An arginine, long and positively charged, stands among leucines and phenylalanines on a helical face of the target, a plasmid stabilization protein from Planctomycetia. The binder is an antibody Fv. All structures and binding effects here are computed estimates that only experiments could confirm.

Target sequence: MNGRISKRRAAERDLVDVFHYYLSKKTLKTARGFLTQAEATFERLAKMPSLGTRYHLPGRDDVEVRYMPISRFRMYIVFYRPATDGVEILRVIHGARDIESLAGLHPG

Starting binder: VH: EVQLVESGGGLVQPGGSLRLSCAASGFTSLFVFFHWVRQAPGKGLEWVAYIFPRKQSPSYADSVKGRFTISADTSKNTAYLQMNSLRAEDTAVYYCARENIPFSNGVSEFYWGQGTLVTVSS VL: DIQMTQSPSSLSASVGDRVTITCRASQSIEKYLAWYQQKPGKAPKLLIYSASSLQSGVPSRFSGSRSGTDFTLTISSLQPEDFATYYCQQDYSLPWTFGQGTKVEIK

Predicted starting complex, target first:
């Protein structure tokens, strides 16, 4: 059974922004390739939610957030949490950014 | 139902200005671009500009850079093309097109308006 | 900029004929080519995307193929409503560029 993939609005905005970045710098091929690889990565995580590395949120030991690089676009990191029947994609962000200051990593 | 309605075409003298509008309805996707494509009488299609409304990020064909400005008002779901320093070779039907891109595969869906005629003549 | 060269510029055909239109890209665009049909006074209508994928609602007599930088639109049995001008367009990179068009006329 393939698990369910849900994306928070912030993750959708991240994906759109990265697509536009590649369109402006490269070709439609590269921009489309990013979306394809991101979705493939999400599908792997939905099948095995524990596959990514646990990300410790300061002060929130009660919350399981995990991360994994996007295949072939490994500077971009998927942040997600396991859900009952799959995964919830929280953010997709460039690995050089200050991750702890980013909004949208906290559940609810 | 998806609809695009262009307006603002007309007759203008060389060196003049004109502003085109493209009002869109029936779109639900976050992944949307507005494009302008023109067609001179009896000629083929020529891409003019696009805008990514989320970032207000435009791109232009070399033939119009510095003279045309594309913009978008997301609250009105409308794109605009401000055309300045018009030349006879800008005479064309101007089509608005909206590109909808699914997250899963990135293969674009294009929706076209009916076109609006711009005539640049003395 | 990527130039798209269409041939022929026009052709005459009868209902029932097999019609082939070709488009050559000036460099590799992989599969990122679309085919449009345009009738007088109307906006272009998408027929084929990604070189060979049929747009929803388009009759199966339309097909597209690719060999390297050469692309082909085929109409297997021409119908009266198919008399129009056809354009190829690359969507590999900006600026988008179109072929100059092929007018298909009744013989």
């Amino acid at each position: 059974m393939n698990g369910r993939i849900s994306k928070r609005r912030a993750a959708e905005r991240d994906l759109v922004d990265v697509f536009h970045y590649y369109l402006s710098k490269k070709t439609l091929k590269t921009a489309r390739g990013f979306l394809t690889q991101a979705e493939a990565t999400f599908e792997r995580l939905a099948k095995m939610p524990s596959l990514g590395t646990r990300y410790h949120l300061p002060g929130r030991d009660d919350v399981e957030v995990r991360y994994m690089p996007i295949s072939r676009f490994r500077m971009y990191i998927v942040f997600y949490r396991p859900a009952t029947d799959g995964v919830e994609i929280l953010r997709v962000i460039h690995g050089a950014r200050d991750i702890e200051s980013l909004a949208g990593l906290h559940p609810g | 139902e998806v609809q695009l309605v262009e307006s603002g075409g007309g007759l203008v003298q060389p060196g003049g200005s004109l502003r085109l509008s493209c009002a869109a309805s029936g779109f639900t996707s976050l992944f949307v671009f507005f494009h302008w494509v023109r067609q001179a009488p009896g000629k083929g299609l020529e891409w003019v500009a696009y805008i990514f409304p989320r970032k207000q990020s435009p791109s232009y064909a070399d033939s119009v850079k510095g003279r045309f400005t594309i913009s978008a008002d997301t609250s009105k779901n409308t794109a605009y093309l401000q055309m300045n320093s018009l030349r006879a070779e800008d005479t064309a039907v101007y089509y608005c097109a909206r590109e909808n891109i699914p997250f899963s595969n990135g293969v674009s869906e294009f929706y076209w308006g009916q076109g609006t005629l711009v005539t640049v003549s003395s | 900029d990527i130039q798209m060269t269409q041939s022929p510029s026009s052709l005459s055909a009868s209902v029932g004929d097999r019609v082939t239109i070709t488009c050559r890209a000036s460099q590799s665009i992989e599969k990122y080519l679309a085919w449009y049909q345009q009738k007088p006074g109307k906006a272009p209508k998408l027929l084929i995307y990604s070189a060979s994928s049929l747009q929803s609602g388009v009759p199966s007599r339309f097909s597209g193929s690719r060999s390297g930088t050469d692309f082909t639109l085929t109409i297997s049995s021409l119908q009266p409503e198919d008399f129009a001008t056809y354009y190829c367009q690359q969507d590999y990179s900006l600026p988008w560029t179109f072929g100059q068009g092929t007018k298909v006329e009744i013989k």

H: and L: mark the binder's heavy and light chains, and unprefixed residues belong to the target. Numbering runs sequentially along each chain. Each design is compared with the baseline, the best so far, which begins as the starting binder. That binder has no reliably modelled position on the target.

Does H:Phe31Arg, in CDR-H1, make the binder bind the target better?

Prediction: No, it binds worse. An aromatic ring gives way to a flexible, charged side chain. Neither version settles into a dependable pose, so contacts cannot explain the loss. The baseline stays.

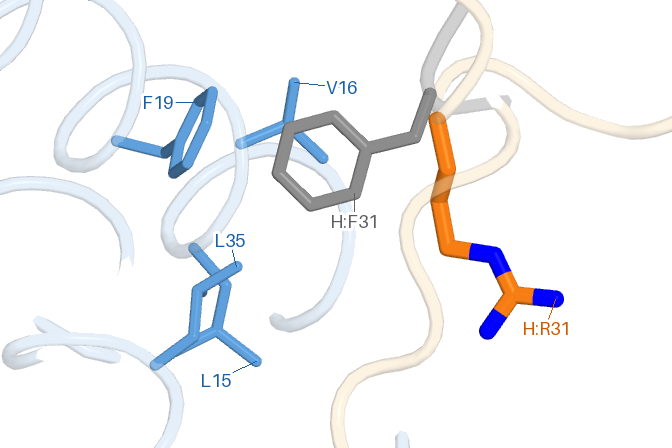
H:Phe31Arg near Leu15, Val16, Phe19 and Leu35, with the old side chain gray, the new one orange and target residues blue. The close-ups each come from a single predicted structure, whose polar contacts are dashed; a bond that most other predictions lack is treated as absent in the text.

What is the effect on binding of H:Lys55Leu, in CDR-H2?

Prediction: Unfavourable, as binding suffers. The swap replaces a positive charge with a branched hydrocarbon. The placement is again uncertain before and after, leaving the cause open. H:Lys55 is kept.

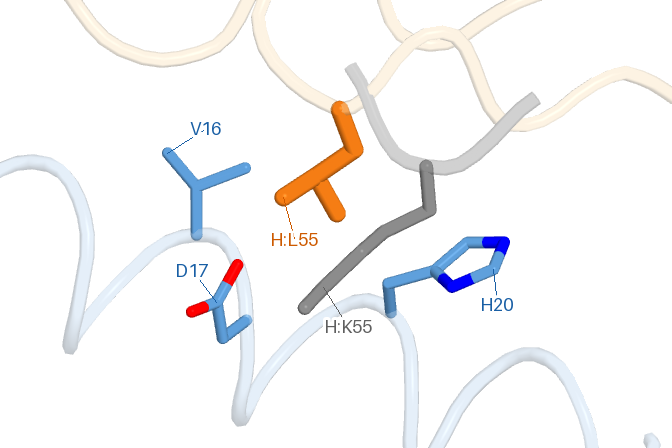
H:Lys55Leu with Val16, Asp17 and His20.

Does H:Val107Ala, in CDR-H3, give the target a stronger partner than the baseline?

Prediction: No, a roughly equivalent one. Trimming this small hydrophobic side chain leaves the pose unresolved, and the swap is not adopted.

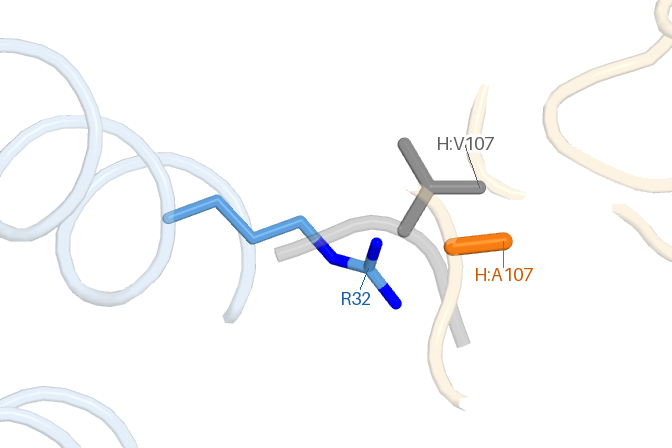
H:Val107Ala with Arg32.

Do H:Leu30Val and H:Phe31Tyr, both in CDR-H1, improve binding?

Prediction: No, binding stays about the same. Contacts can now be read: H:Tyr31 hydrogen-bonds to Glu12 and lies against Glu12, Arg13 and Val16, while H:Val30 makes no lasting contact. A plausible hydrogen bond need not bring a predicted gain, and neither swap is kept.

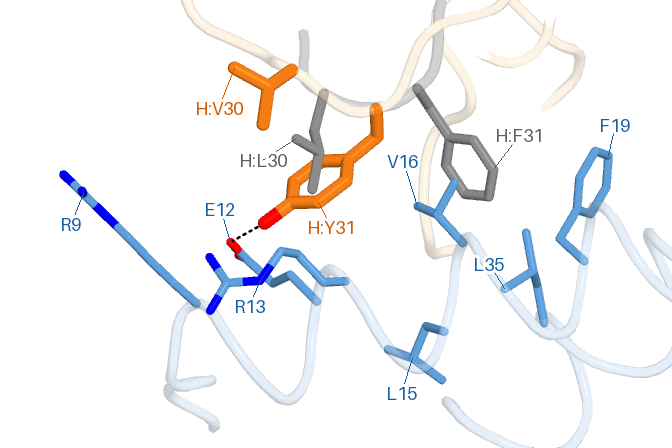
H:Leu30Val and H:Phe31Tyr with target residues including Glu12, Arg13, Val16 and Phe19.

How do H:Phe103Val in CDR-H3 and L:Ser93His in CDR-L3 affect binding?

Prediction: The effect is neutral, with binding essentially unaltered. One side chain shrinks and the other grows, but without a trustworthy pose little can be learned about either. The starting binder remains the baseline.

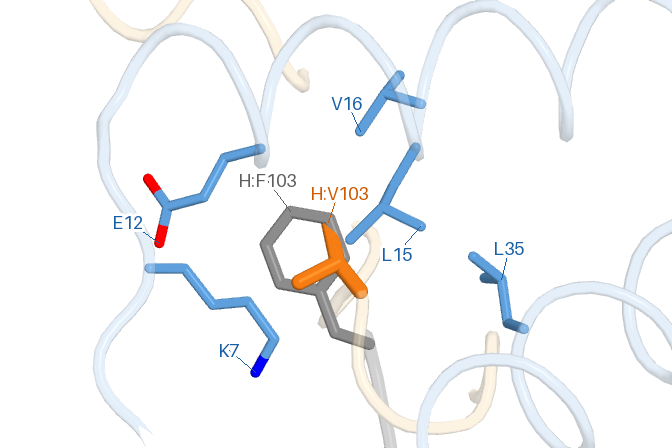
H:Phe103Val with Lys7, Glu12, Leu15, Val16 and Leu35.

Would H:Pro102Ser, in CDR-H3, make a stronger partner for the target?

Prediction: Yes, a far stronger one. The complex now has a defined pose, although H:Ser102 itself has no steady contact with the target. Proline restricts the backbone and lacks an amide hydrogen, so serine may let the loop take a shape that presents its neighbours well. H:Ile101 rests on Phe19, and H:Phe103 sits among Lys7, Leu15, Leu35, Ala38, Glu39 and Phe42. This design becomes the baseline.

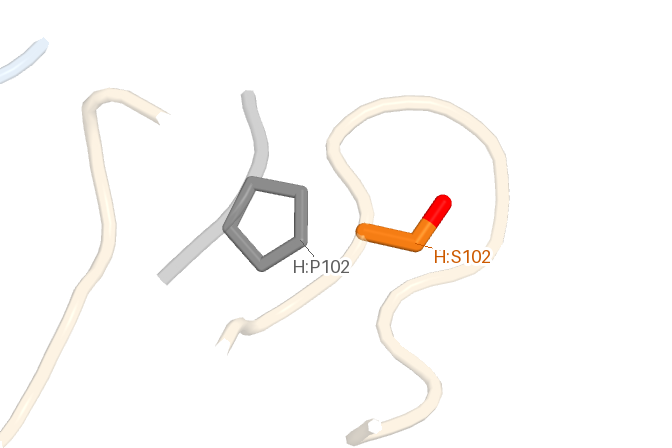
H:Pro102Ser, with no target residue near enough to be drawn.

Does the binder bind better with H:Leu30Asn in CDR-H1 and H:Phe52Glu in CDR-H2?

Prediction: No, it binds far worse. H:Leu30 leans on Glu12, whereas the asparagine only grazes Arg9. H:Phe52 covers Val16, Phe19 and His20, but the glutamate retains just Val16 and brings its negative charge close to Asp17.

H:Arg54 and H:Lys55 also lose packing, and H:Ser57 loses its hydrogen bond to His20. New contacts from H:Phe33, L:Tyr92 and L:Leu94 do not make up the difference. Lost hydrophobic cover and charge repulsion are likely causes, though the two swaps cannot be separated. Both are dropped.

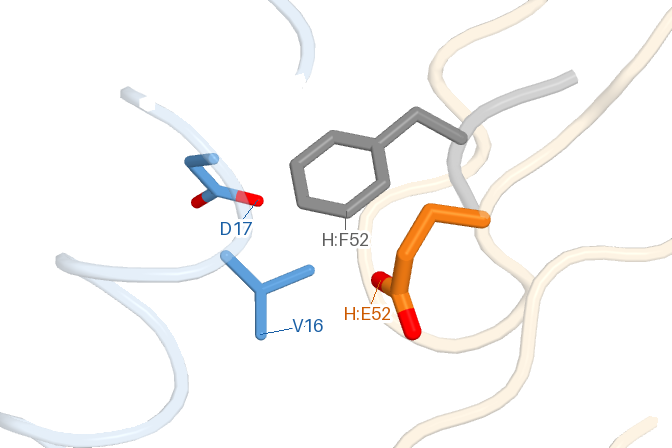
H:Phe52Glu with Val16 and Asp17, the old binder laid onto the new pose.

What happens to binding with H:Ser57Lys in CDR-H2 and L:Asp91Asn in CDR-L3?

Prediction: The effect is unfavourable, and binding suffers. H:Lys57 still touches His20 but lacks the serine's hydrogen bond. L:Asp91 holds Arg32 through a salt bridge and a backbone hydrogen bond, while the uncharged asparagine loses both and merely brushes Leu28. Either loss could account for the result, and the baseline stands.

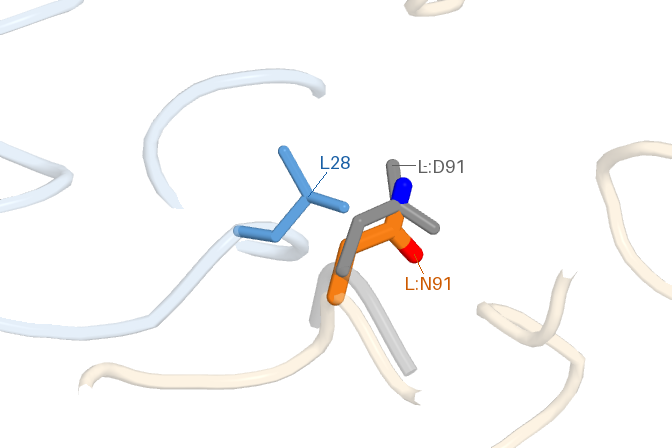
L:Asp91Asn with Leu28, the old binder superimposed on the new pose.

Do H:Phe52Tyr and H:Ser57Thr, both in CDR-H2, give the target a stronger partner?

Prediction: No, a weaker one. H:Tyr52 hydrogen-bonds to the side chain and backbone of Asp17 and stays against Val16 and His20, but it leaves Phe19. H:Thr57 touches His20 without hydrogen-bonding to it, despite having a hydroxyl.

H:Tyr50 takes over that bond, and H:Phe33 also reaches His20. Meanwhile H:Phe31 comes away from Phe19 and Leu35, and H:Arg54 from Val16. The added polar bonds seem a poor trade for this hydrophobic packing. Neither swap is carried forward.

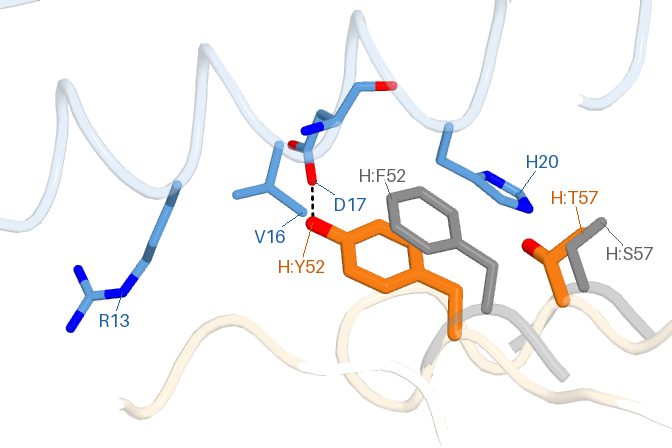
H:Phe52Tyr and H:Ser57Thr with Arg13, Val16, Asp17 and His20, the old binder laid onto the new pose.

Does H:Phe34Thr, in CDR-H1, improve binding?

Prediction: No, binding is far worse. Neither residue steadily touches the target, yet the adjacent H:Phe33 loses its contact with Leu23, while L:Tyr32 gains one with Lys29. This position usually faces into the antibody domain, so the large ring may support the loop from beneath. H:Phe34 stays.

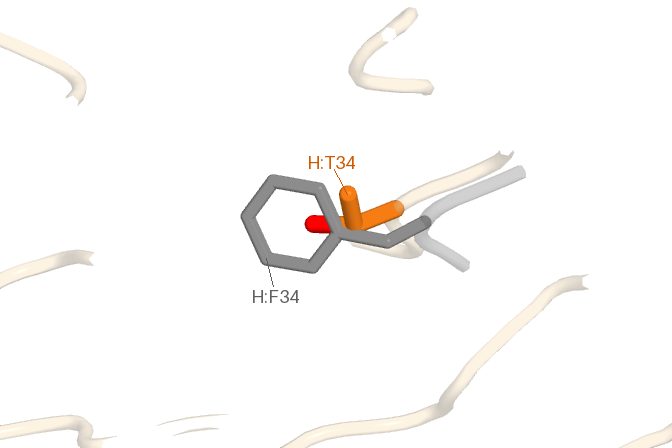
H:Phe34Thr, the old binder overlaid on the new pose, with no target residue near enough to be drawn.

How does binding respond to H:Ile101Ala in CDR-H3 together with L:Ser93Ile in CDR-L3?

Prediction: Very unfavourably, with a large loss. In the baseline, H:Ile101 lies against Phe19 and L:Ser93 just skims Leu28. After the swaps, the binder can no longer be placed reliably. Alanine may be too short to reach Phe19, or isoleucine may crowd CDR-L3, and this design cannot distinguish the two. Both swaps are discarded.

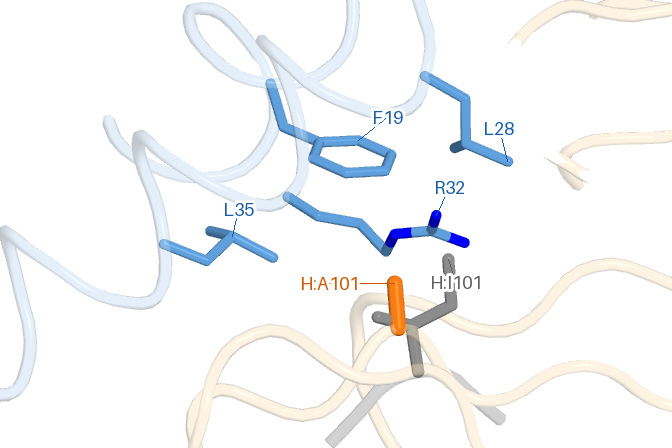
H:Ile101Ala with Phe19, Leu28, Arg32 and Leu35.

Is the binder a stronger partner with H:Ser57Tyr alone, in CDR-H2?

Prediction: No, a much weaker one. The tyrosine meets His20, but the hydrogen bond is gone, as it is with lysine and threonine. This single swap isolates the position and suggests that serine's small size sets its hydroxyl just where His20 can use it. The baseline keeps H:Ser57.

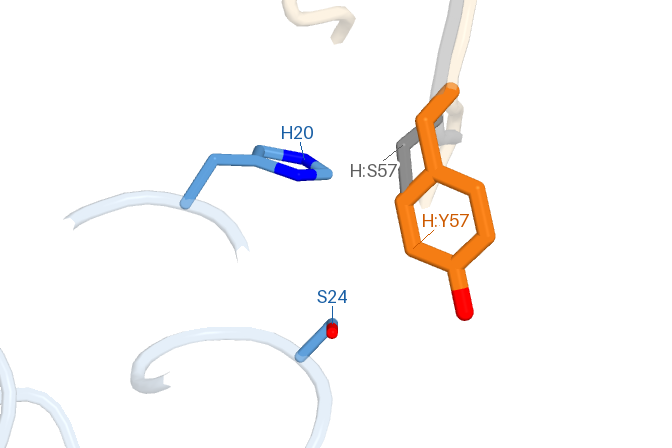
H:Ser57Tyr with His20 and Ser24, the old binder laid onto the new pose.

Do H:Asn100Asp and H:Asn105Thr, both in CDR-H3, make the binder bind better?

Prediction: Yes, binding goes up. H:100 has no steady target contact in either form, and H:105 only grazes Thr36 in both. Elsewhere, L:Glu30 stops packing against Lys29. These contacts do not explain the gain, which might reflect loop shape or the added negative charge. The pair enters the baseline together.

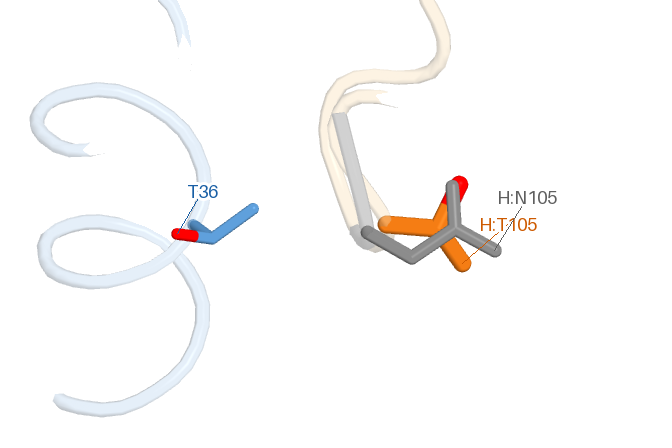
H:Asn105Thr with Thr36.

What does H:Phe103Trp, in CDR-H3, do to binding?

Prediction: It is strongly unfavourable. The phenylalanine fits among Leu15, Leu35, Ala38 and Phe42, with Lys7 and Glu39 alongside. Tryptophan keeps only Lys7, which suggests that its double ring is too bulky for this largely hydrophobic pocket. A new contact between H:Lys55 and Asp17 does not compensate, and the swap is rejected.

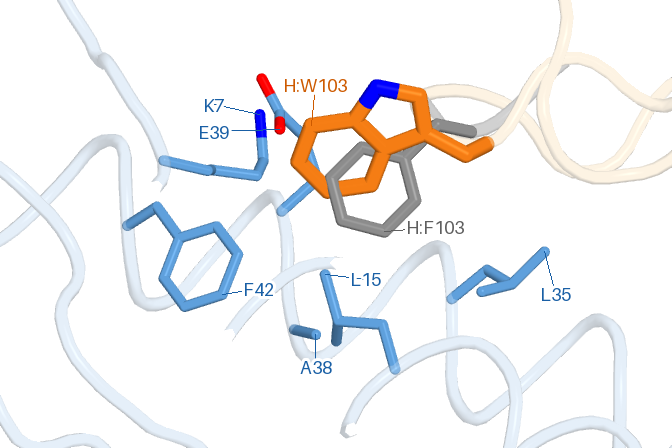
H:Phe103Trp with Lys7, Leu15, Leu35, Ala38, Glu39 and Phe42.

Does H:Phe103Met, at the same CDR-H3 position, give the target a stronger partner than the baseline?

Prediction: Yes, a stronger one. Methionine reaches the same target residues as phenylalanine, although the neighbouring H:Ser104 loses touch with Glu39. Since the pocket contacts are unchanged, the gain may come from a slim, flexible side chain fitting more comfortably than a rigid ring. The swap is kept.

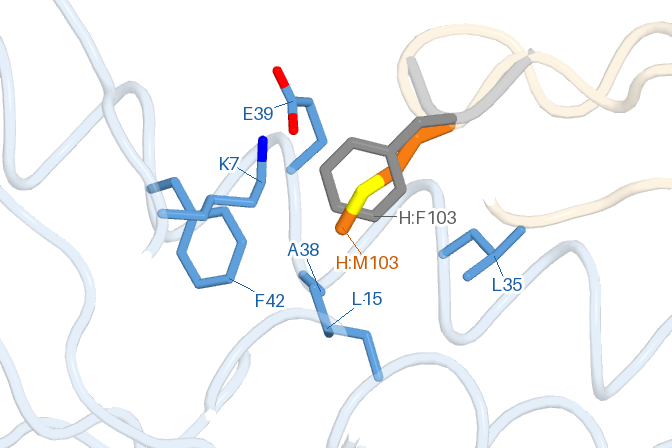
H:Phe103Met with Lys7, Leu15, Leu35, Ala38, Glu39 and Phe42.

The best design overall carries H:Asn100Asp, H:Pro102Ser, H:Phe103Met and H:Asn105Thr. It has a confidently modelled interface and is predicted to bind far better than the starting binder.

Final binder: VH: EVQLVESGGGLVQPGGSLRLSCAASGFTSLFVFFHWVRQAPGKGLEWVAYIFPRKQSPSYADSVKGRFTISADTSKNTAYLQMNSLRAEDTAVYYCAREDISMSTGVSEFYWGQGTLVTVSS VL: DIQMTQSPSSLSASVGDRVTITCRASQSIEKYLAWYQQKPGKAPKLLIYSASSLQSGVPSRFSGSRSGTDFTLTISSLQPEDFATYYCQQDYSLPWTFGQGTKVEIK

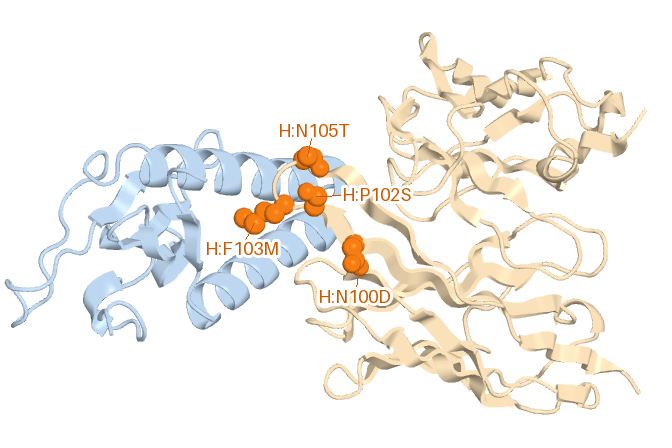
The whole final complex, with the target pale blue, the binder pale orange and side chains that differ from the start shown as orange spheres.

Against this target, the predictions favour hydrophobic cover over Leu15, Val16, Phe19, Leu23 and Leu35, supplied by H:Leu30, H:Phe31, H:Phe33, H:Phe52 and H:Ile101. For the pocket beside Ala38 and Phe42, they favour a hydrophobic side chain of moderate size at H:103, with methionine ahead of phenylalanine.

Polar partners surround this patch. His20 takes a hydrogen bond from the small H:Ser57, Asp17 pairs with H:Lys55, and Lys29 pairs with L:Glu30. Arg32 forms salt bridges with H:Glu99 and L:Asp91, backed by hydrogen bonds involving H:Gly106, H:Ser108 and L:Tyr92, though none of these partners is tested alone. Away from direct contact, the predictions favour serine at H:102, phenylalanine at H:34, and H:Asp100 with H:Thr105 as a pair.

They disfavour proline at H:102, tryptophan at H:103 and larger side chains at H:57. The combined swaps also caution against placing an acid near Asp17, removing one from Arg32, or giving up packing against Phe19, even in exchange for new hydrogen bonds.